Biochemist: The target is a bacterial N-acetylglutamate synthase: MKINLNNKRFTSISNTNNAEVSSATIFRYYQKQNVVWASYNGGQIVQGHLIGKIVNDHLEFVYHHINLNNEIMTGECKSYPEITIGGKILLKEFWKWTCKDHSSGESTLLEM

The starting nanobody, numbered sequentially along its chain, is: QWQLVESGGGLVQAGGSLRLSCTASGFTIIADLMGWYRQTAGNEREWVAFIYADGGTIYADSVKGRFTISRDNAKNTVYLQMNSLKPEDTAVYYCAATTEDSDGFSWGQGTPVTVSS

Predicted complex (target, then binder):
């Protein structure tokens, strides 16, 4: 499946309880060839950024952000795109913090 | 400003049905994406279903086959038909909507649903 994330906005619609993103967080994605980057903010996120690449049928990226407690948070993620009815993109995400307790979690992002 | 008003919540026995509605008032603008979340005490809000302006739908796995989302653009209203209700469907149900130019969801006040065993 060929995925184009360029100029698309996403929000988080599901998260495990150790996530900091939420439905108040907006992700603005860009893509050139297999390179993907995004910025995100809202909810607990003051400002966040991610950069990664498409690997086979999914996206692998690193992310970092400043939260409302003025902490720098970092992590890694594998993001698996799915096409919804109507052609919008859903991202099934499996991530882990590379700071603090190094816990893992899952999120689902939906194209807005 | 948009205002989202939910209705249709209440008390129902397991196996029963409810139909929630949510009307956007104050503007005639059609939301790009409308949907429903639900929240139990002490837990984060959990998405239930979304519907796009063109009619495309998406459902959480826990409700597929039991819940149906639909919209009536002429009334600026989204509906959630909830069938075969289970006690674990007990929650406050929140309507959510967003447009292409907005920075997130607008939220309703919530409508409580209780499913007794």
């Amino acid at each position: 499946m060929k995925i184009n994330l360029n100029n698309k906005r996403f929000t988080s619609i599901s998260n495990t309880n150790n996530a900091e993103v939420s439905s108040a967080t907006i992700f603005r994605y860009y893509q050139k060839q297999n390179v993907v980057w995004a910025s995100y903010n809202g909810g607990q996120i003051v400002q966040g950024h991610l950069i990664g690449k498409i690997v086979n049928d999914h996206l692998e990226f690193v992310y970092h952000h400043i939260n409302l407690n003025n902490e720098i948070m970092t992590g890694e993620c594998k993001s698996y795109p799915e096409i919804t009815i109507g052609g919008k993109i859903l991202l099934k995400e499996f991530w882990k913090w590379t700071c603090k307790d190094h816990s893992s979690g899952e999120s689902t992002l939906l194209e807005m | 400003q948009w205002q989202l008003v939910e209705s249709g919540g209440g008390l129902v026995q397991a196996g029963g049905s409810l139909r929630l509605s949510c009307t956007a008032s104050g503007f005639t603008i059609i939301a790009d994406l409308m949907g429903w979340y639900r929240q139990t005490a002490g837990n984060e809000r959990e998405w239930v279903a979304f519907i796009y302006a063109d009619g495309g739908t998406i459902y959480a796995d826990s409700v597929k086959g039991r819940f149906t989302i639909s919209r009536d653009n002429a009334k600026n209203t989204v509906y959630l038909q909830m069938n075969s209700l289970k006690p674990e469907d007990t929650a406050v149900y929140y309507c959510a909507a967003t447009t292409e130019d907005s920075d997130g969801f607008s939220w309703g006040q919530g409508t409580p649903v209780t499913v007794s065993s």

Structural biologist: All structures and binding effects here are computed predictions, not measurements.

Biochemist: The nanobody's D103, in CDR3, forms a salt bridge with target R28. Is predicted binding stronger or weaker with D103W?

Structural biologist: Weaker, so the starting design stays. The variant has no reliable placement on the target; losing the charge pair may contribute.

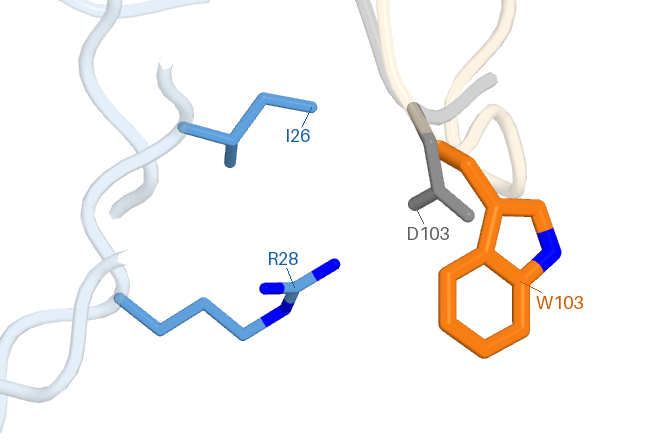
D103W beside target I26 and R28, with the old side chain gray, the new one orange and target residues blue. Each close-up shows one of several predicted models, with close polar atoms joined by dashes; the text goes by what most predictions agree on, which may be fewer bonds.

Biochemist: L33, in CDR1, only grazes target L110. Is L33I tolerated without loss of predicted affinity?

Structural biologist: Yes, it is about unchanged, though the replacement isn't kept. Isoleucine rests against target L110 and M112, apparently to little benefit.

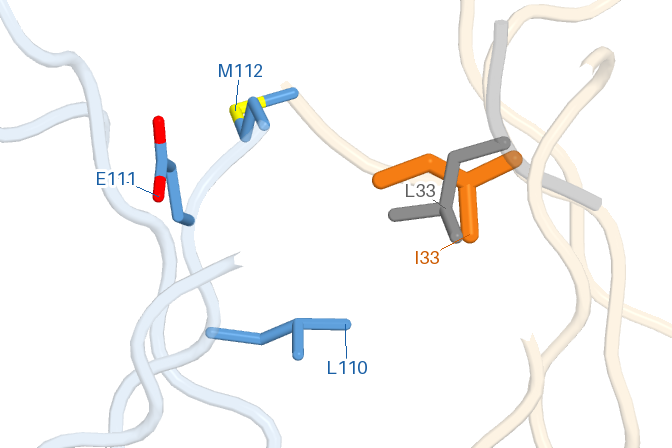
L33I near target L110, E111 and M112.

Biochemist: T98, in CDR3, lies against target M112. What happens to modelled binding with T98D?

Structural biologist: It improves, making this the best design so far. Aspartate keeps that contact and adds a salt bridge to target R9, the likely source of the gain. The nanobody also shifts: its L33 and F105 reach target M112 and its F50 reaches target T11, while its E100 loses a backbone hydrogen bond to R9 and its F105 leaves target S23.

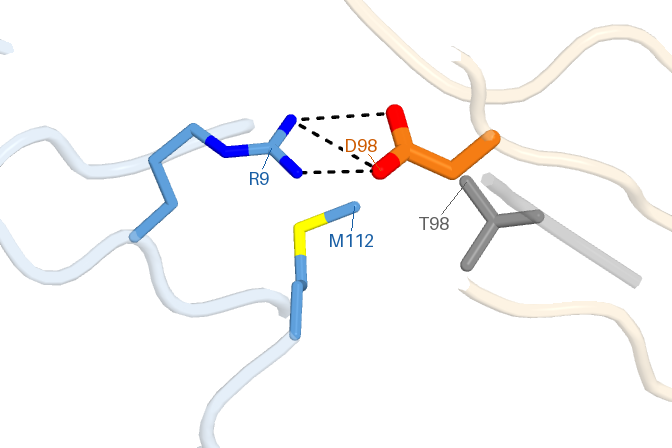
T98D with target R9 and M112.

Biochemist: In CDR2, F50 touches target T11, I13 and L110, and I58 touches target T84 and L110. CDR3's D103 pairs with target R28. Does combining F50M, I58Y and D103E weaken predicted binding?

Structural biologist: Yes, so they are dropped. Tyrosine adds a hydrogen bond to T84, glutamate keeps the salt bridge, and nanobody D32 pairs with target K88, but methionine touches only L110. Lost aromatic packing may outweigh the gains, though no replacement is isolated.

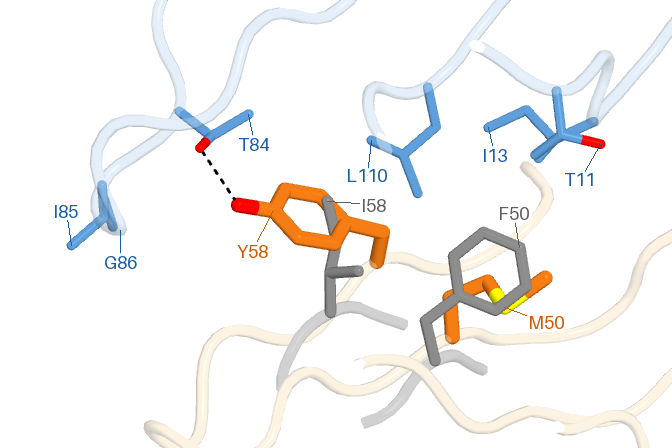
I58Y and F50M near target T11, I13, T84 and L110.

Biochemist: A31, in CDR1, has no lasting contact with the target. Is predicted binding lost with A31S?

Structural biologist: No, it's gained, and A31S is carried forward. Serine makes no lasting contact either, while nanobody F50 and W107 lose touch with target I13 and S23, respectively. The contacts don't explain the improvement.

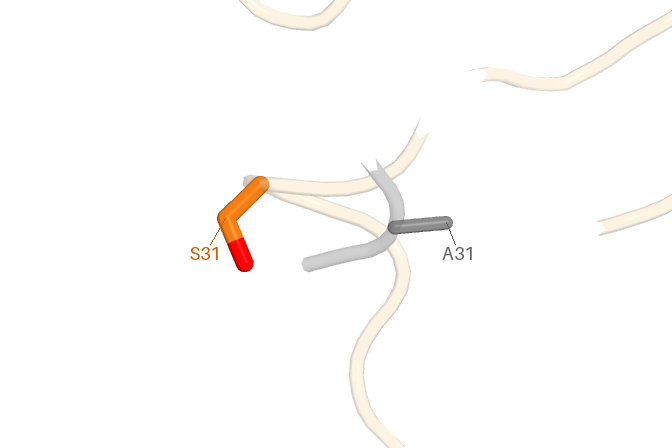
A31S, with the old nanobody laid onto the new pose and no target residue close enough to draw.

Biochemist: D101, in CDR3, also lacks a steady partner. Is modelled binding stronger or weaker with D101S?

Structural biologist: Neither; it about equals the best design so far, which stays. Nanobody Y52 picks up target M112, but serine engages nothing consistently, probably why it matters little.

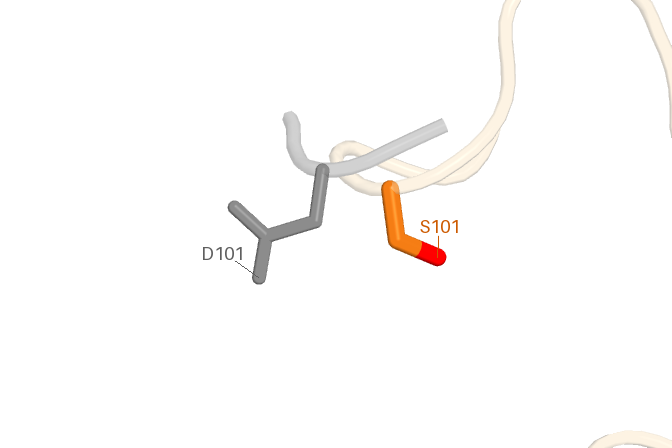
D101S, with no target residue close enough to draw.

Biochemist: Nanobody L33 now sits against target M112. Is L33I tolerated in this background?

Structural biologist: No, predicted affinity falls sharply, so leucine stays. Isoleucine still touches M112, so the contacts give no explanation. Perhaps its branching close to the backbone, harmless in the starting design, fits the shifted pose poorly.

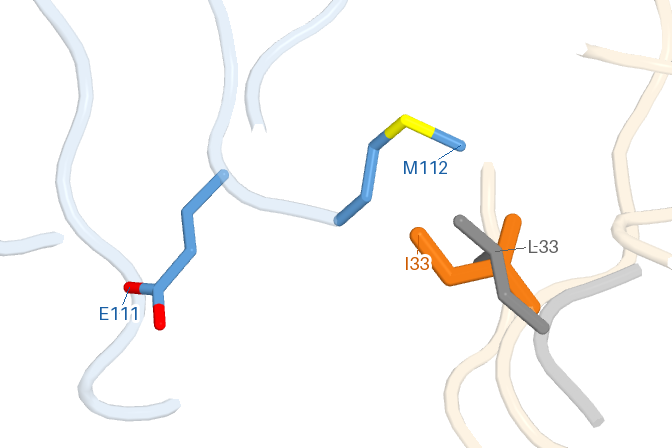
L33I beside target E111 and M112.

Biochemist: Nanobody I58 touches target T84 and L110, while G56 in CDR2 and D101 in CDR3 have no steady partners. What happens if we go with G56V, I58L and D101S?

Structural biologist: Predicted binding improves, and all three are kept. Valine meets target G86 and K88, leucine adds K88 to the old contacts, and nanobody D54 forms a salt bridge with it. Lysine offers both a hydrocarbon stem and a charged tip, so this arrangement plausibly suits it, though no single replacement can take the credit.

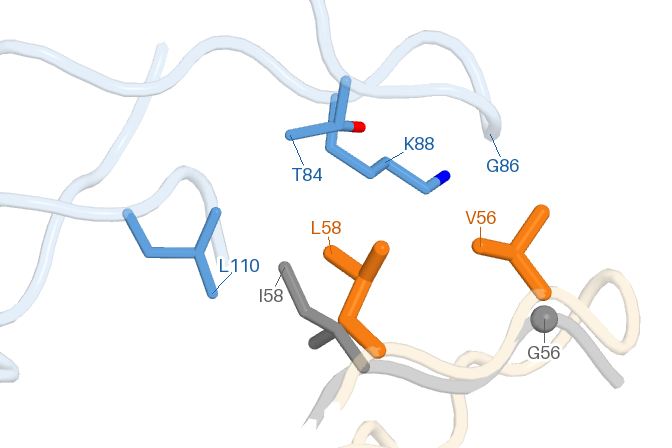
I58L and G56V with target T84, G86, K88 and L110.

Biochemist: Y52, in CDR2, lies against target K88 and M112 and hydrogen-bonds to the backbone of target E111. Does Y52R weaken predicted binding?

Structural biologist: Yes, greatly, and it is discarded. No dependable pose emerges. The replacement removes the ring and puts a positive charge near K88, both probably unfavorable.

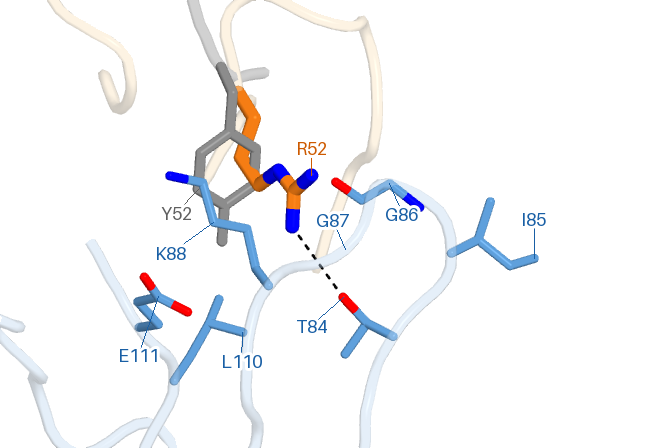
Y52R among target residues including T84, K88, L110 and E111.

Biochemist: Nanobody L58 touches target T84, K88 and L110. In CDR3, D98 engages target R9 and M112, and F105 covers target T11 and M112. Is binding lost with L58I, D98Q and F105E?

Structural biologist: Yes, it declines steeply in the prediction, so none is kept. Isoleucine loses K88, glutamine loses the salt bridge, and glutamate hydrogen-bonds to target S23 and the backbone of target A24 as the pose shifts. These polar contacts apparently can't replace the lost charge pair and packing.

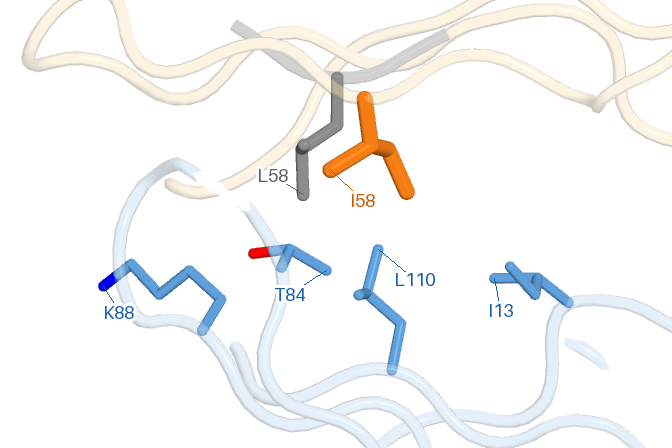
L58I near target I13, T84, K88 and L110.

Biochemist: Nanobody L58 and F105 start from those same contacts, with its L33 on target M112. Are L33V, L58V and F105L tolerated together?

Structural biologist: No, predicted affinity drops, and the larger residues stay. Nanobody V33 and L105 still reach M112, but L105 misses target T11, and V58 only brushes target T84 and L110. Smaller side chains probably fill the interface less well.

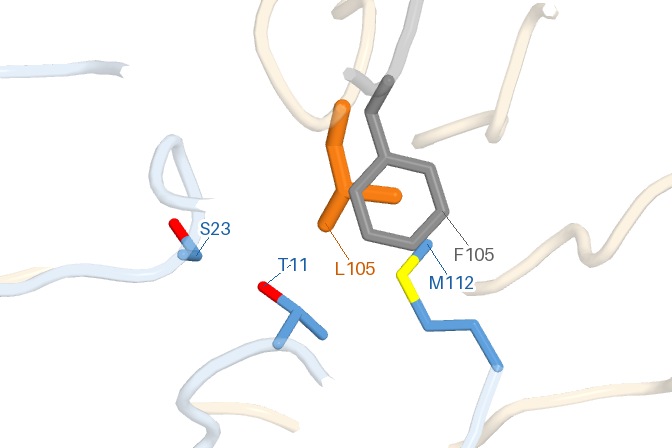
F105L with target T11, S23 and M112.

Biochemist: Nanobody F50 touches target T11 and L110, its L58 lies on target T84, K88 and L110, and its D98 pairs with target R9. What happens with F50V, L58D and D98E?

Structural biologist: Modelled binding gets much weaker, with no trustworthy pose, and the design is set aside. Shrinking the ring and placing a charge by hydrophobic L110 could both hurt; the longer acid's effect can't be separated.

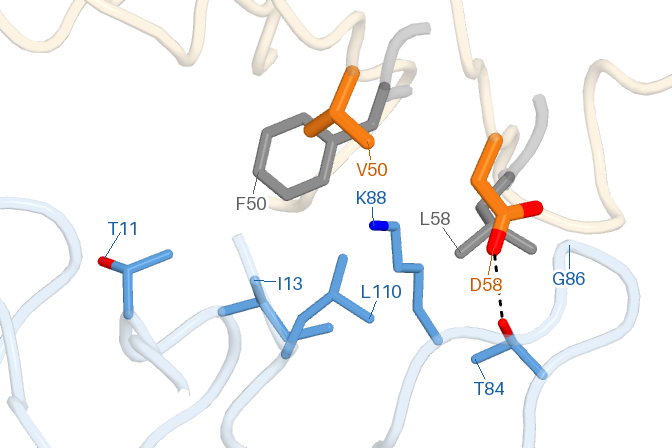
L58D and F50V near target T11, I13, T84, K88 and L110.

Biochemist: Back to nanobody L33, against target M112. Does L33W weaken predicted binding?

Structural biologist: Yes, by a lot, so leucine remains. Tryptophan still touches M112, and nanobody F105 gains target I26, so lost contacts aren't the explanation. The site may be sensitive to side-chain shape.

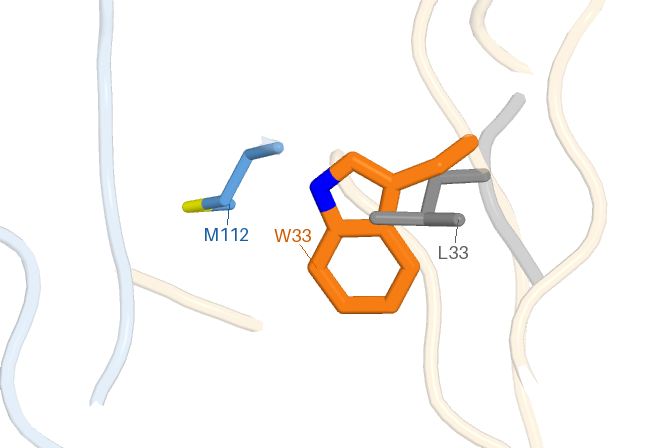
L33W beside target M112.

Biochemist: In CDR2, F50 rests on target T11 and L110, and D54 pairs with target K88. CDR3's G104 skims target I26. Is binding lost with F50M, D54W and G104F?

Structural biologist: Yes, the predicted decline is large, and none is retained. The pose is uncertain, but removing a salt bridge while adding two bulky rings is a plausible cause.

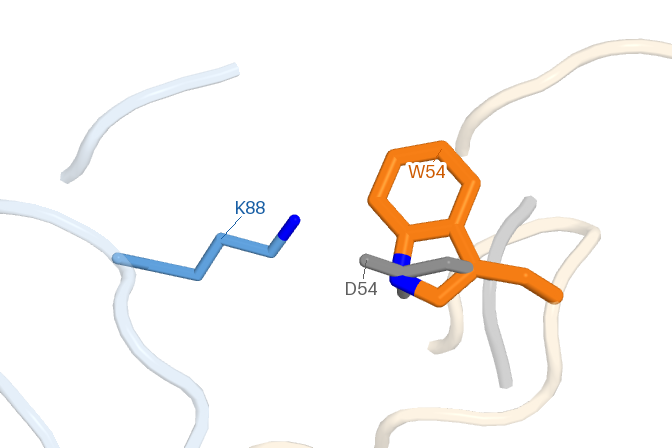
D54W near target K88, with the variant laid onto the earlier design's pose.

Biochemist: Nanobody F50 has those same partners, its V56 meets target G86 and K88, and its D103 now only grazes target I26 and R28. Stronger or weaker with F50R, V56N and D103W?

Structural biologist: Far weaker in the prediction, with no settled placement, so they are rejected. Making two hydrophobic contacts polar may hurt, and D103W was already unfavorable alone in the starting design.

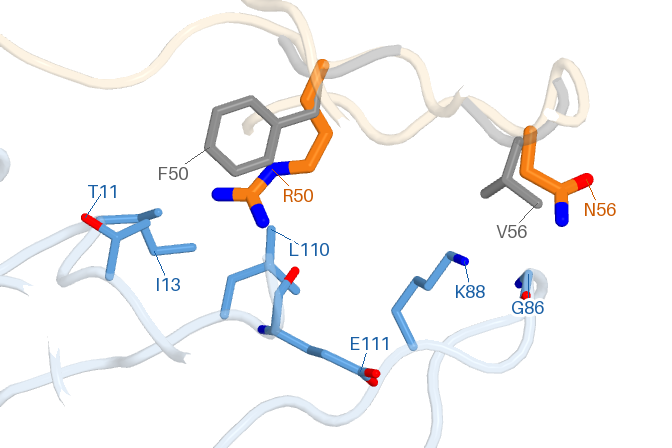
F50R and V56N near target T11, G86, K88 and L110, with the variant laid onto the earlier design's pose.

Biochemist: Nanobody Y52 still contacts target K88, M112 and the E111 backbone. Is Y52I tolerated?

Structural biologist: No, much predicted affinity is lost, and tyrosine stays. There is no reliable pose to inspect. Hydrophobicity alone seems insufficient: like arginine, isoleucine lacks the ring and its hydroxyl.

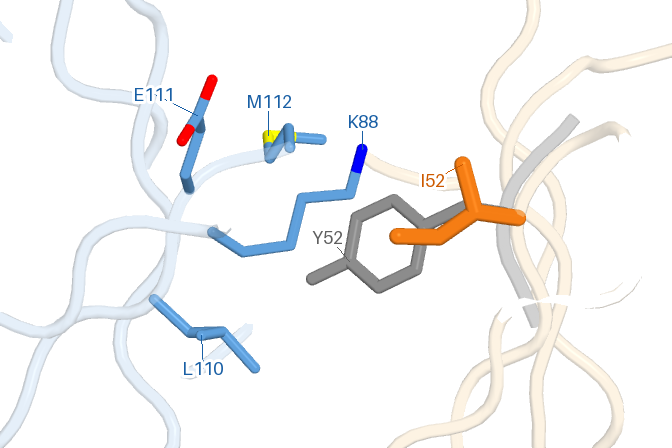
Y52I near target K88, L110, E111 and M112, with the variant laid onto the earlier design's pose.

Biochemist: Nanobody F105 sits on target T11 and M112. What happens to predicted binding with F105Y?

Structural biologist: It gets much weaker, so phenylalanine stays. The variant can't be placed with confidence. Only a hydroxyl is added, which may lack room or a hydrogen-bond partner.

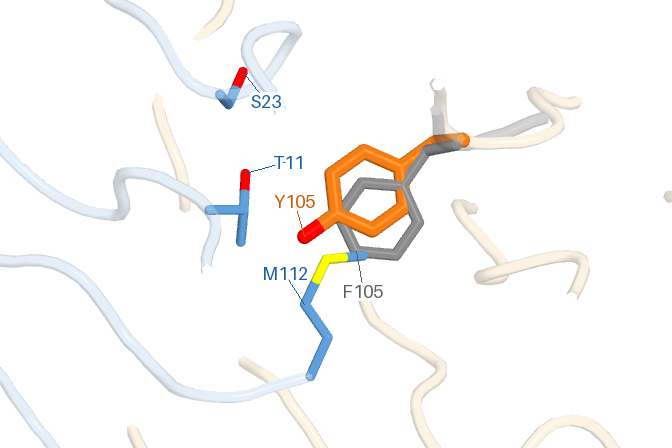
F105Y with target T11, S23 and M112.

Biochemist: Nanobody D54 forms a salt bridge with target K88. Does D54N weaken modelled binding?

Structural biologist: Yes, severely, and it isn't kept. Asparagine finds no steady partner, and nanobody V56 and L58 lose K88 too. Since size hardly changes, the charge probably holds the lysine where those neighbors can reach it.

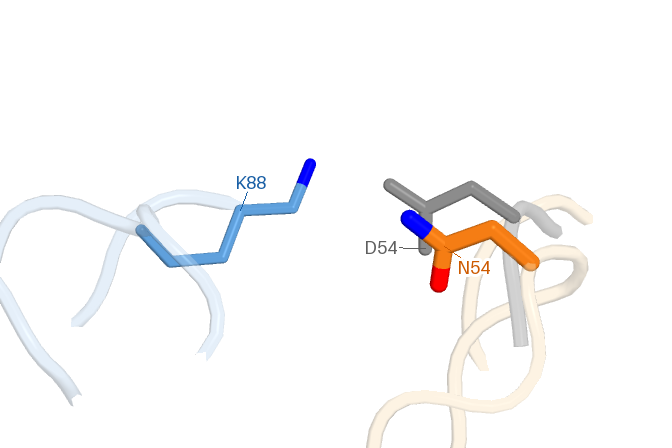
D54N beside target K88.

Biochemist: Nanobody D98 pairs with target R9 and touches target M112. Is predicted binding lost with D98G?

Structural biologist: Yes, it falls sharply, so aspartate stays. Glycine loses the salt bridge and scarcely reaches M112, although nanobody F50 regains target I13. This again suggests that the charge pair matters.

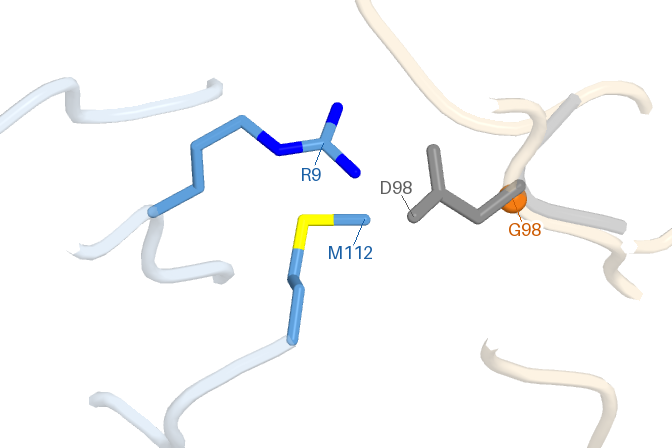
D98G with target R9 and M112.

Biochemist: Which design is best overall?

Structural biologist: The one carrying A31S, G56V, I58L, T98D and D101S. It is predicted to bind far better than the start, with a confidently modelled interface: QWQLVESGGGLVQAGGSLRLSCTASGFTIISDLMGWYRQTAGNEREWVAFIYADGVTLYADSVKGRFTISRDNAKNTVYLQMNSLKPEDTAVYYCAADTESSDGFSWGQGTPVTVSS

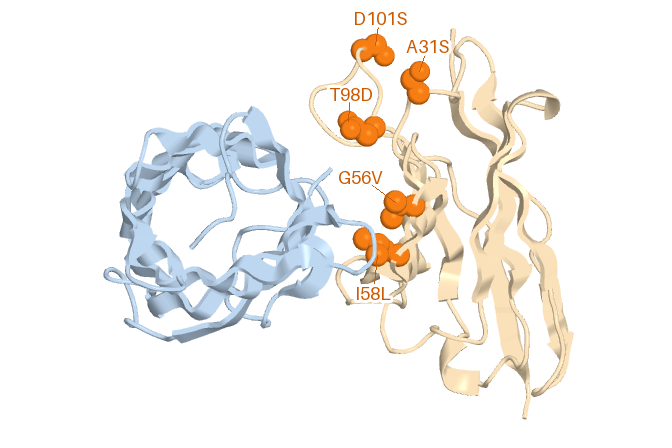
The final complex, with the target pale blue, the nanobody pale orange and side chains that differ from the start as orange spheres.

Biochemist: So what does this target want from a binder?

Structural biologist: The predictions favor close packing over its strands, together with two salt bridges: nanobody D98 to target R9, and nanobody D54 to target K88. They favor binder Y52 for target K88, M112 and the E111 backbone, binder F105 for target T11 and M112, and binder L33 beside M112. The framework's Y37 touches target S23 and its W47 covers target I13 and L110, though neither is varied.

In CDR2 they also favor F50 over target T11 and L110, and the aliphatic V56 and L58 around target K88. Shrinking these or making them polar looks unfavorable, but that evidence comes only from combined replacements. The clearest things to avoid in the binder are removing either paired aspartate, losing the ring at 52, adding a hydroxyl at 105 and, in this final pose, reshaping the leucine at 33.